# Editing a minibinder against DNA polymerase III subunit psi

The site on DNA polymerase III subunit psi from Avibacterium posed a mixed chemical problem. Hydrophobic side chains on helices and loops needed covering, while backbone groups along a loop and a strand needed hydrogen-bond partners. A 94-residue minibinder had to do both in a single pose. All structures and outcomes here were computed, not measured.

Target sequence: MKRHQLLLQEMGLSQWQLVRPESLQGVVNIPIDEQVRLVIISETENLPTPLLEDILRSLDLKQNEYLAIHFDFIPHLHVSHEVHYWLLSENSEKIHRTLPYCQKALSQWHSPDWKTFMASPQEKRKLWQQIQGINP

Starting binder: SNLSPAEILAQIVVIADNPLKGFDPELKKEIFMKLFKKLGISETSGKMILKELAENEGKPFTLKLPVKTGPNKVEAEEVIFDYDKTLDDFLKSQ

This is the structural model for those sequences.
Amino acid sequence: MKRHQLLLQEMGLSQWQLVRPESLQGVVNIPIDEQVRLVIISETENLPTPLLEDILRSLDLKQNEYLAIHFDFIPHLHVSHEVHYWLLSENSEKIHRTLPYCQKALSQWHSPDWKTFMASPQEKRKLWQQIQGINP
Amino acid sequence: SNLSPAEILAQIVVIADNPLKGFDPELKKEIFMKLFKKLGISETSGKMILKELAENEGKPFTLKLPVKTGPNKVEAEEVIFDYDKTLDDFLKSQ
């Protein structure tokens, strides 16, 4: 018997049996739902709801067809199908570290942080141009 | 029922890490990756947790773990990895 297997037994495998894998669903391992078509990556988990609703309507997306996630958590995301990515940050280092984890990308749209984006008609026009394939 | 799923994960990791102090780093990594696989944690996520364990060398630390809190939302839950408290609680349960 290998030493590490014995140690795991002595450290209380019965406690680990009480903590079943299904009790950890949605913790650290983050699967996207099959209906998700847009992943919104920003530096806040709390997106401005009225503006987001307007953007979803413009994209012909339903309320359950997006996922909002912080940049730091993208490596934990399990992407099972092709999606659009929308990255909101002015921090180019953070964007650069994140792009390799944007798997199965149909598109990658870039905007400044939410606060700057909301206050700028120019940034809204730039986003629309990216969505239509008219390069910024 | 008093602990969130993220807090339960932190306890499992601390309990597993304690007897592995001083182990060969590659053996320790192998043990943890098998544990993470059993827990449904991806290889990428498991390696990130292992990096934090190695950087803190058994000292208490806080980590922000992603938790899916709704169909559209992933939030950070701050979780304390506290070896003294967790191991004391574990020993009392024996």

Each mutant was made from the running best, initially the starting binder, and compared with it. Edits always refer to binder residues.

## L65R and K73H

Binder L65, on strand 1, packed on target V28, while K73, on strand 2, touched target E45 and hydrogen-bonded to N46. The L65R/K73H mutant was predicted to engage the target less strongly than the running best did and was dropped. No reliable pose emerged. Either a charge beside valine or the loss of lysine's reach could have been responsible.

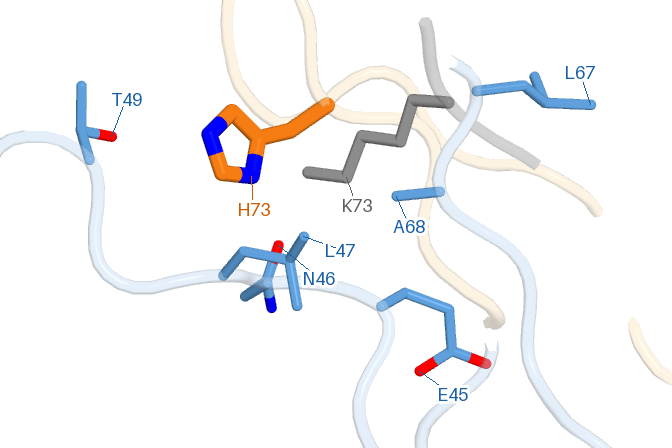
K73H laid onto the earlier pose near target E45 and N46, with the old side chain gray, the new one orange and target residues blue. These views use one predicted model apiece and draw its polar contacts as dashes; a bond that most other predictions lack is treated as absent in the text.

## P66Q

Binder P66, on strand 1, made a backbone hydrogen bond with target V28 and packed against V28, I30, F73 and H76. P66Q probably left the binder binding far less tightly, and proline stayed. The mutant could not be placed with confidence. A flexible, polar side chain presumably replaced the compact ring poorly in this largely hydrophobic cluster.

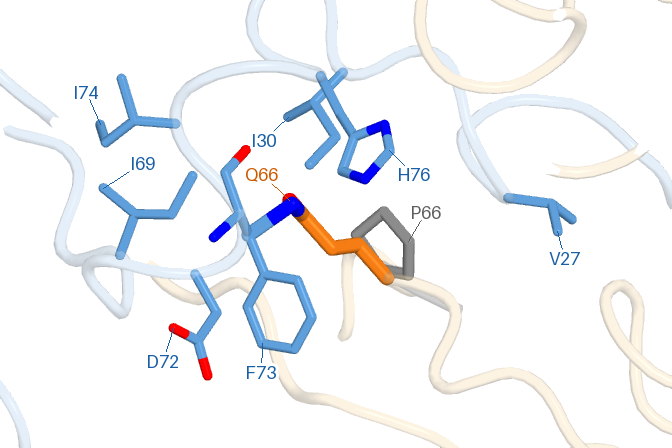
P66Q near target I30, F73 and H76.

## L39V and F90Y

Binder L39, on helix 2, touched target L24, and F90, on helix 4, touched target Q15. Introduced together, L39V and F90Y roughly conserved the predicted affinity and were not kept. Valine still reached L24, and tyrosine lay against target M11. Small gains elsewhere may have offset a lost backbone bond between binder V74 and target A68.

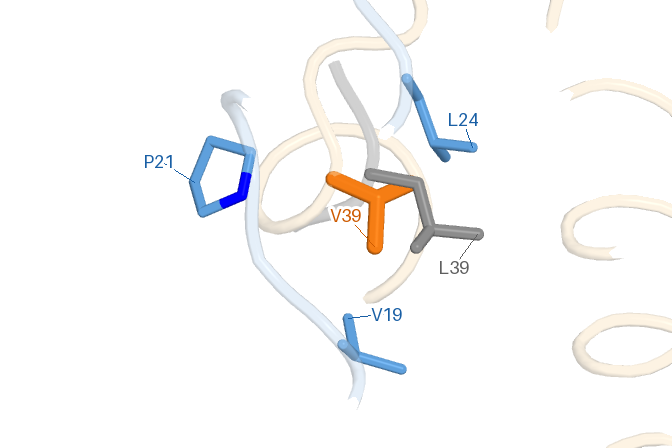
L39V near target V19, P21 and L24.

## A16L and V74I

Binder A16, on helix 1, rested on target W16. V74, on strand 2, packed against target I30, L67 and I69 and paired its backbone with A68. Versus the running best, A16L/V74I was probably the weaker binder and was discarded. Its pose was uncertain. Both edits added bulk at existing contacts, so either might have caused crowding.

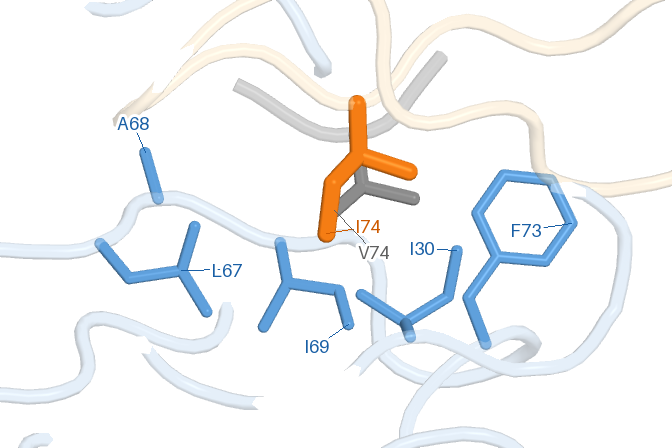
V74I near target I30, L67, A68 and I69.

## P19A

Binder P19, on helix 1, packed on target M11. P19A was predicted to favor binding, and this mutant became the running best. Alanine kept M11 and added target L13, which binder I15 now also touched, although contacts with target P75 and V27 faded. Removing the ring and restoring a backbone NH may have let the helix settle closer.

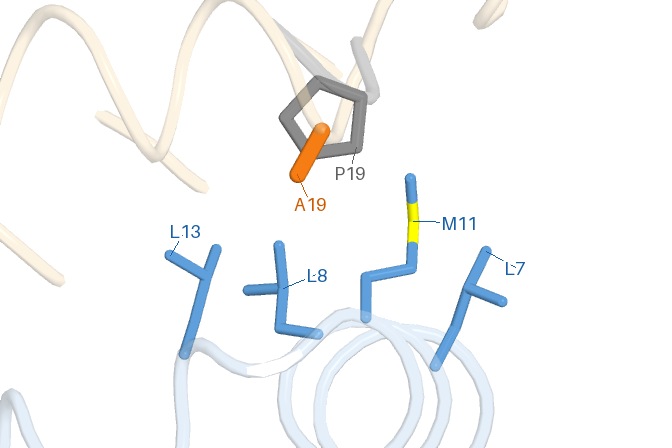
P19A near target M11 and L13.

## I31L and T44Q

Binder I31, on helix 2, touched target H4, while T44, on helix 3, only grazed target P75 and Y101. In the model, I31L/T44Q engaged the target about as strongly as the running best did and was left behind. Leucine kept H4, and glutamine packed on P75 and Y101 and hydrogen-bonded to the P75 backbone. That bond may merely have replaced one to water.

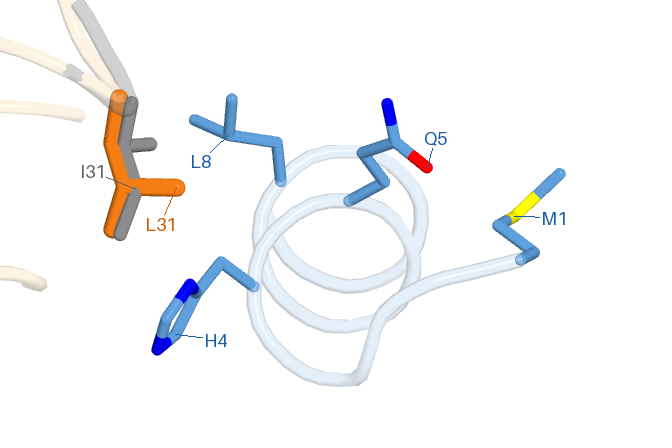
I31L near target H4 and L8.

## E30M and P66I

Binder E30, on helix 2, had no lasting target contact, whereas P66 sat among target V28, I30, F73 and H76. E30M with P66I probably left binding far weaker, and neither was kept. No dependable pose was found. Although E30M might have contributed, this result and P66Q together suggested that position 66 needed proline's shape or rigidity as well as hydrophobicity.

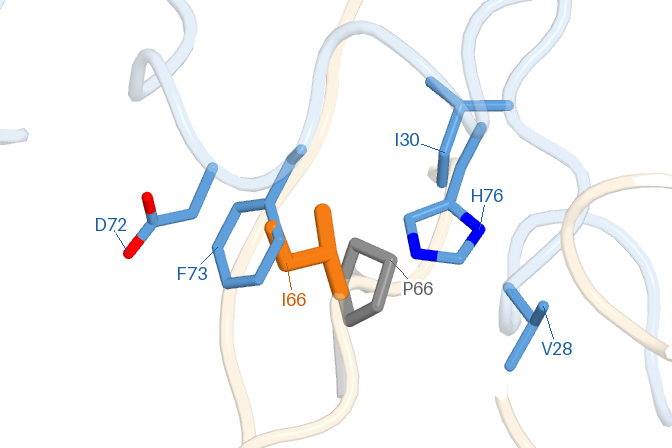
P66I laid onto the earlier pose near target V28, I30, F73 and H76.

## V74S

Binder V74 still lay against target I30, L67 and I69, its backbone paired with A68. Introduced alone, V74S severely compromised the predicted affinity, so valine remained. The binder had no well-defined placement. Serine probably left the hydrophobic patch underfilled, and it favors strands less than valine does.

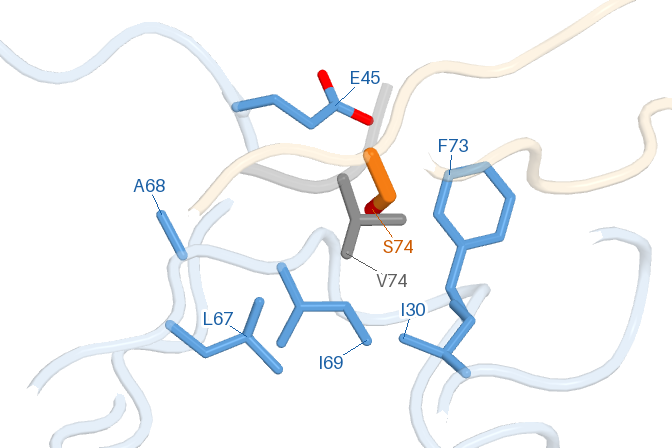
V74S near target I30, L67, A68 and I69.

## L39Y and F90V

Binder L39 packed on target L24, and F90 by now only brushed target G12 and Q15. Versus the running best, L39Y/F90V was probably about as good a binder, and it was not adopted. Tyrosine spread over target V19, P21 and L24 and hydrogen-bonded to the V19 backbone, while valine touched target W16. Both positions seemed tolerant of size changes.

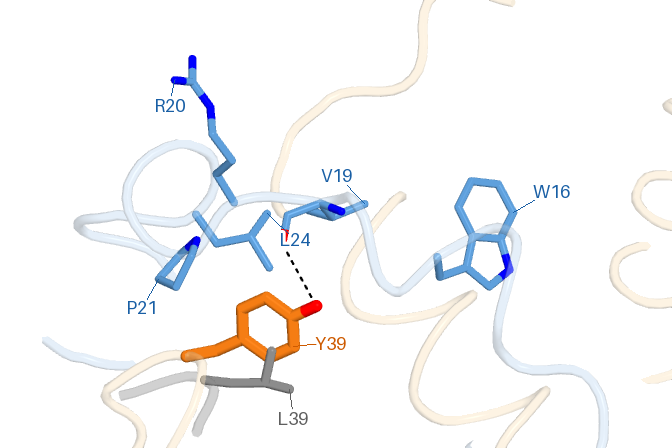
L39Y near target V19, P21 and L24.

## A6W and L27S

Binder A6, on helix 1, skimmed target V27, and L27, on helix 2, made no persistent target contact. A6W with L27S was predicted to strongly disfavor binding and was dropped. The model settled on no pose, and the old contacts explained little. Tryptophan might have clashed, or serine might have loosened the binder's own fold.

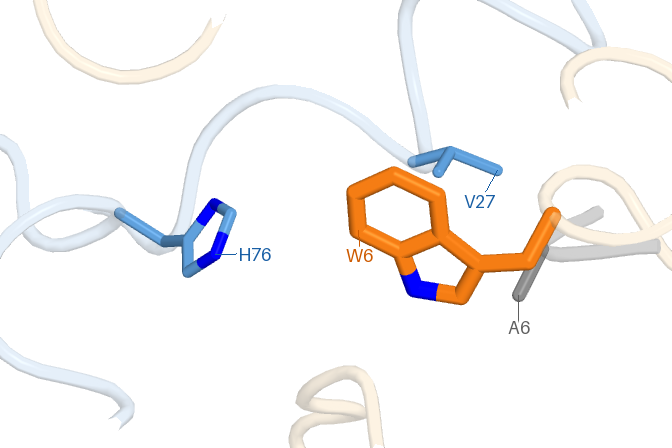
A6W near target V27 and H76.

## I12L and M48I

Binder I12, on helix 1, touched target V19, and M48, on helix 3, touched target H76. I12L/M48I was predicted to engage the target more strongly and became the running best. Leucine packed on target Q15, W16 and V19, with a backbone hydrogen bond to W16, while isoleucine covered P75 and H76. Binder A16, F36 and L39 also closed on W16. Better burial of that tryptophan was a plausible reason, but neither edit could be credited alone.

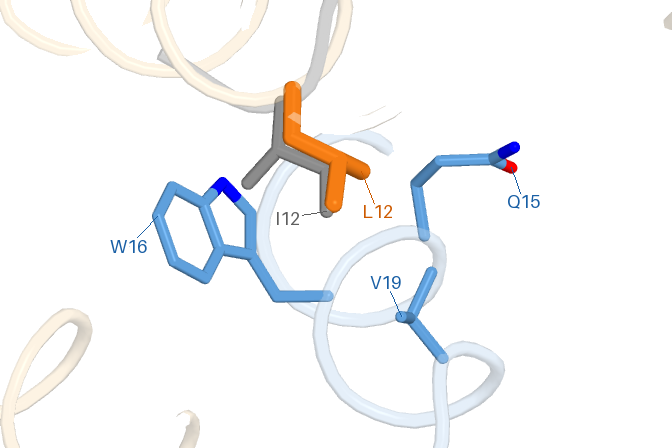
I12L near target Q15, W16 and V19.

## L12Q

Binder L12 now lay across target Q15, W16 and V19. L12Q probably left binding about as tight, and leucine was retained. Glutamine packed on target W16, L18 and V19 and hydrogen-bonded to the V19 backbone, but binder L35, F36 and L39 lost W16. The new bond and extra helix 1 contacts may have compensated.

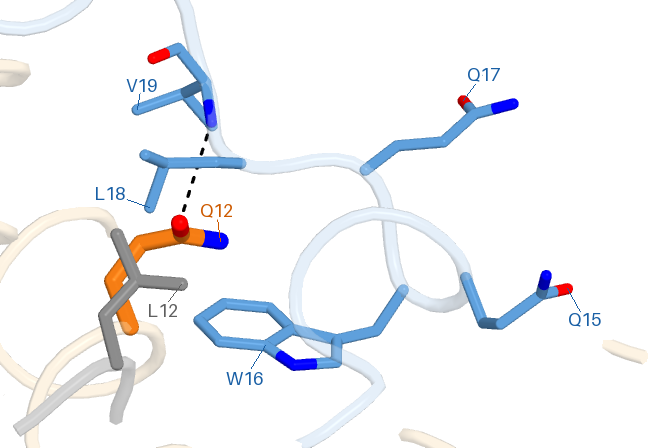
L12Q near target W16, L18 and V19.

## V13I and I15L

On helix 1, binder V13 packed on target W16, while I15 made only glancing contact with target G12 and Q15. Together, V13I and I15L improved the predicted affinity and were carried forward. Isoleucine kept W16, leucine packed properly on G12 and Q15, and binder I8 gained target L24. The pair probably fitted the two helices together more closely.

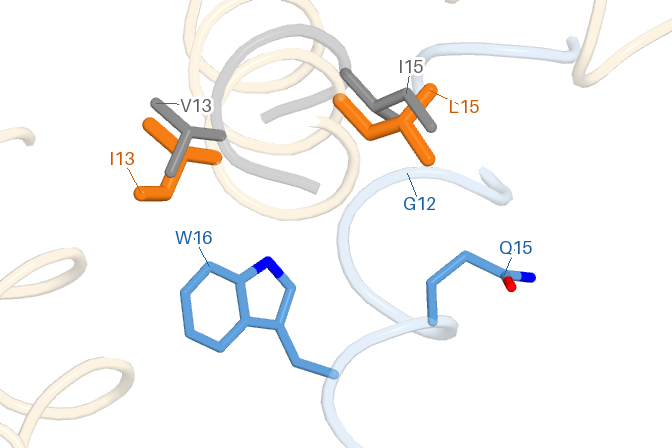
V13I and I15L near target G12, Q15 and W16.

## F23H and E52K

At this stage neither binder F23, in a loop, nor E52, on helix 3, touched the target consistently. Versus the running best, F23H/E52K was probably about as good a binder and was set aside. Neither new side chain found a stable partner, which likely explained why even a charge reversal mattered little.

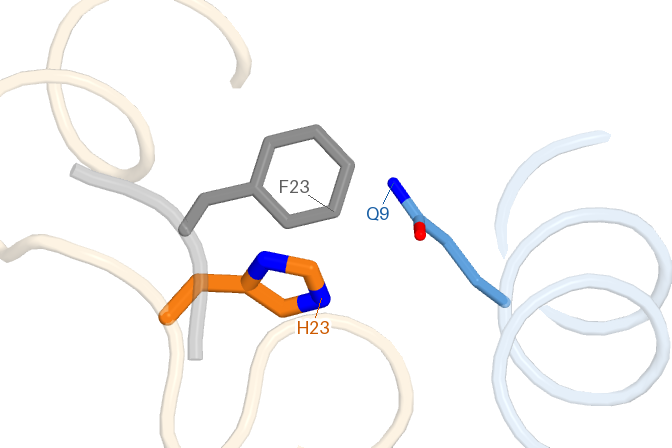
F23H near target Q9.

## L9M and V74L

Binder L9, on helix 1, packed on target V28, and V74 covered target I30, L67 and I69. L9M with V74L was predicted to strongly disfavor binding and was discarded. No convincing pose resulted. L9M could have contributed, but every mutant replacing V74 had now fared worse, suggesting a close fit for valine.

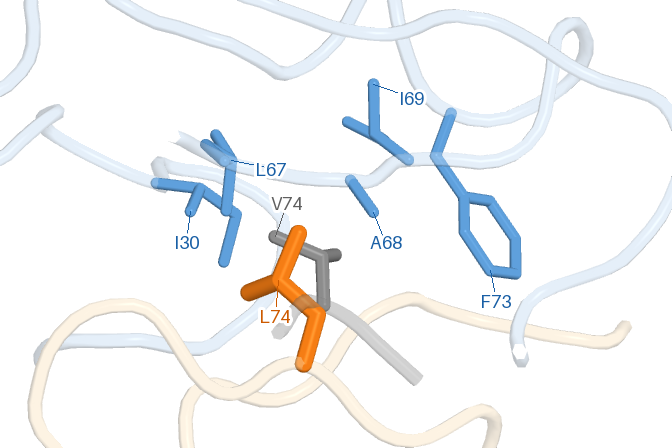
V74L near target I30, L67 and I69.

## A19L and I48E

Binder A19 touched target Q9 and L13, while I48 covered target P75 and H76. A19L/I48E was predicted to engage the target far less strongly and was dropped. Leucine touched target M11 instead, glutamate held no contact, and binder L12 and L15 lost packing. Bulk at 19 may have displaced helix 1, and a carboxylate was probably a poor partner for P75.

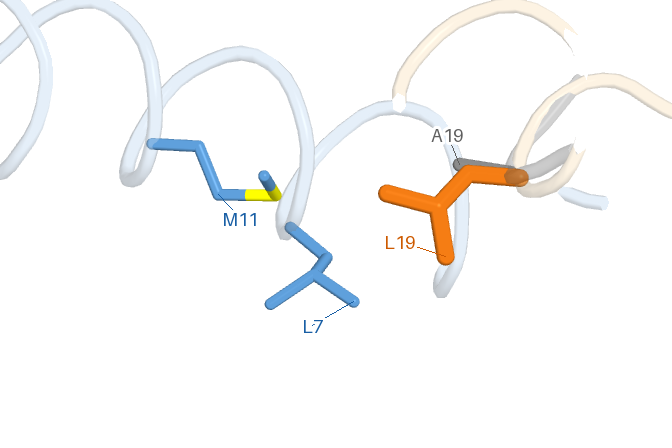
A19L near target L7 and M11, with the old binder laid onto the new pose.

## A16L and A19I

Binder A16 rested on target W16, and A19 on target Q9 and L13. A16L with A19I probably left binding weaker, and both alanines stayed. Neither larger residue maintained a target contact, and binder I8 and L12 lost target L24 and Q15, respectively. This face of helix 1 apparently had little room to spare.

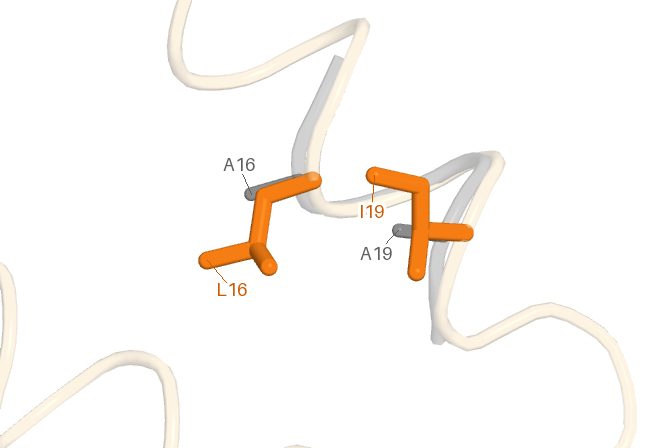
A16L and A19I, with the old binder laid onto the new pose and no target residue close enough to draw.

## F36L and V67F

Binder F36, on helix 2, packed on target W16, and V67, on strand 1, on target V27. Introduced together, F36L and V67F compromised the predicted affinity and were not kept. Both new residues retained those partners, so the contacts did not explain the decline.

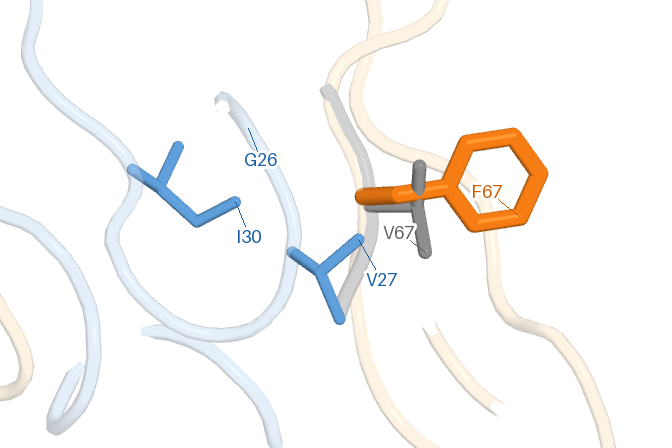
V67F near target G26, V27 and I30.

## L35R and V67M

Binder L35, on helix 2, touched target W16, and V67 touched target V27. Versus the running best, L35R/V67M was probably the weaker binder and was discarded. Both contacts survived, but binder L9 and I41 lost target V28, and K68 lost its backbone bond to target G26. Removing a β-branched residue may have loosened strand 1, though arginine could equally have disturbed the packing around W16.

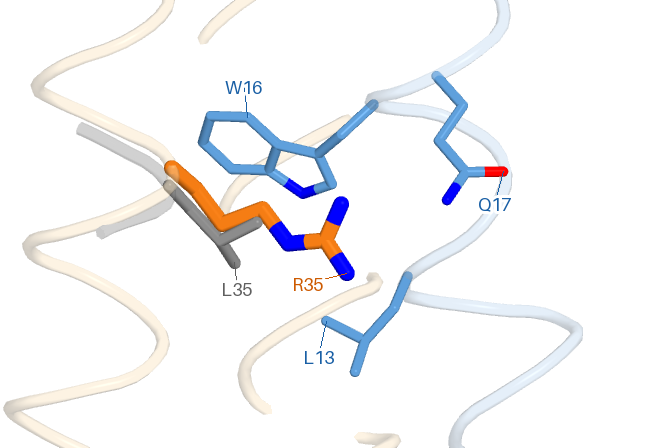
L35R near target L13, W16 and Q17.

## The final design

The best design carried I12L, V13I, I15L, P19A and M48I. It was predicted to bind far better than the starting binder, with a confidently modelled interface.

Final binder: SNLSPAEILAQLIVLADNALKGFDPELKKEIFMKLFKKLGISETSGKIILKELAENEGKPFTLKLPVKTGPNKVEAEEVIFDYDKTLDDFLKSQ

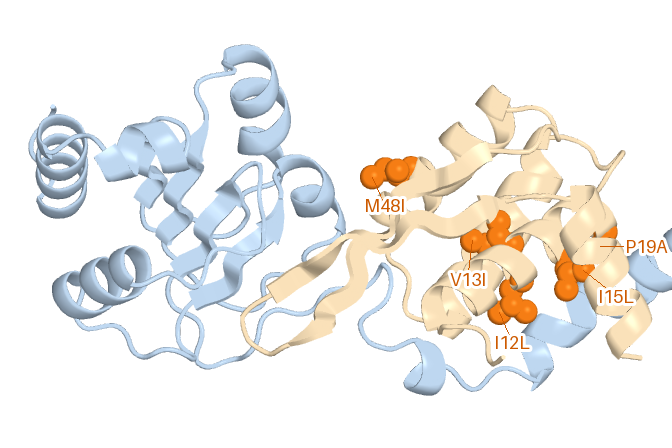
The final complex, with the target pale blue, the binder pale orange and side chains that differ from the start as orange spheres.

## What this target wants

The predictions favored a pair of closely fitted anchors. Binder P66 sat among target V28, I30, F73 and H76, and V74 against target I30, L67 and I69. Backbone bonds from binder P66, K68, N72 and V74 held this region in register, supported by a salt bridge from K68 to target D33. Mutants replacing either anchor fared worse, whether the replacement was polar or hydrophobic.

Around target W16, the predictions favored hydrophobic packing from binder L12, I13, L35, F36 and L39, with L15 alongside, although glutamine was tolerated at 12. Alanine suited positions 16 and 19, and an aliphatic residue at 48 suited target P75 and H76. Positions 39 and 90 accepted several sizes, and extra hydrogen bonds did not guarantee a predicted gain.

Besides replacing the anchors, the changes to avoid appeared to be bulk at 16 or 19, charge at 35, 48 or 65, and larger residues in place of V67. These warnings were less certain, since each came from mutants carrying a second edit.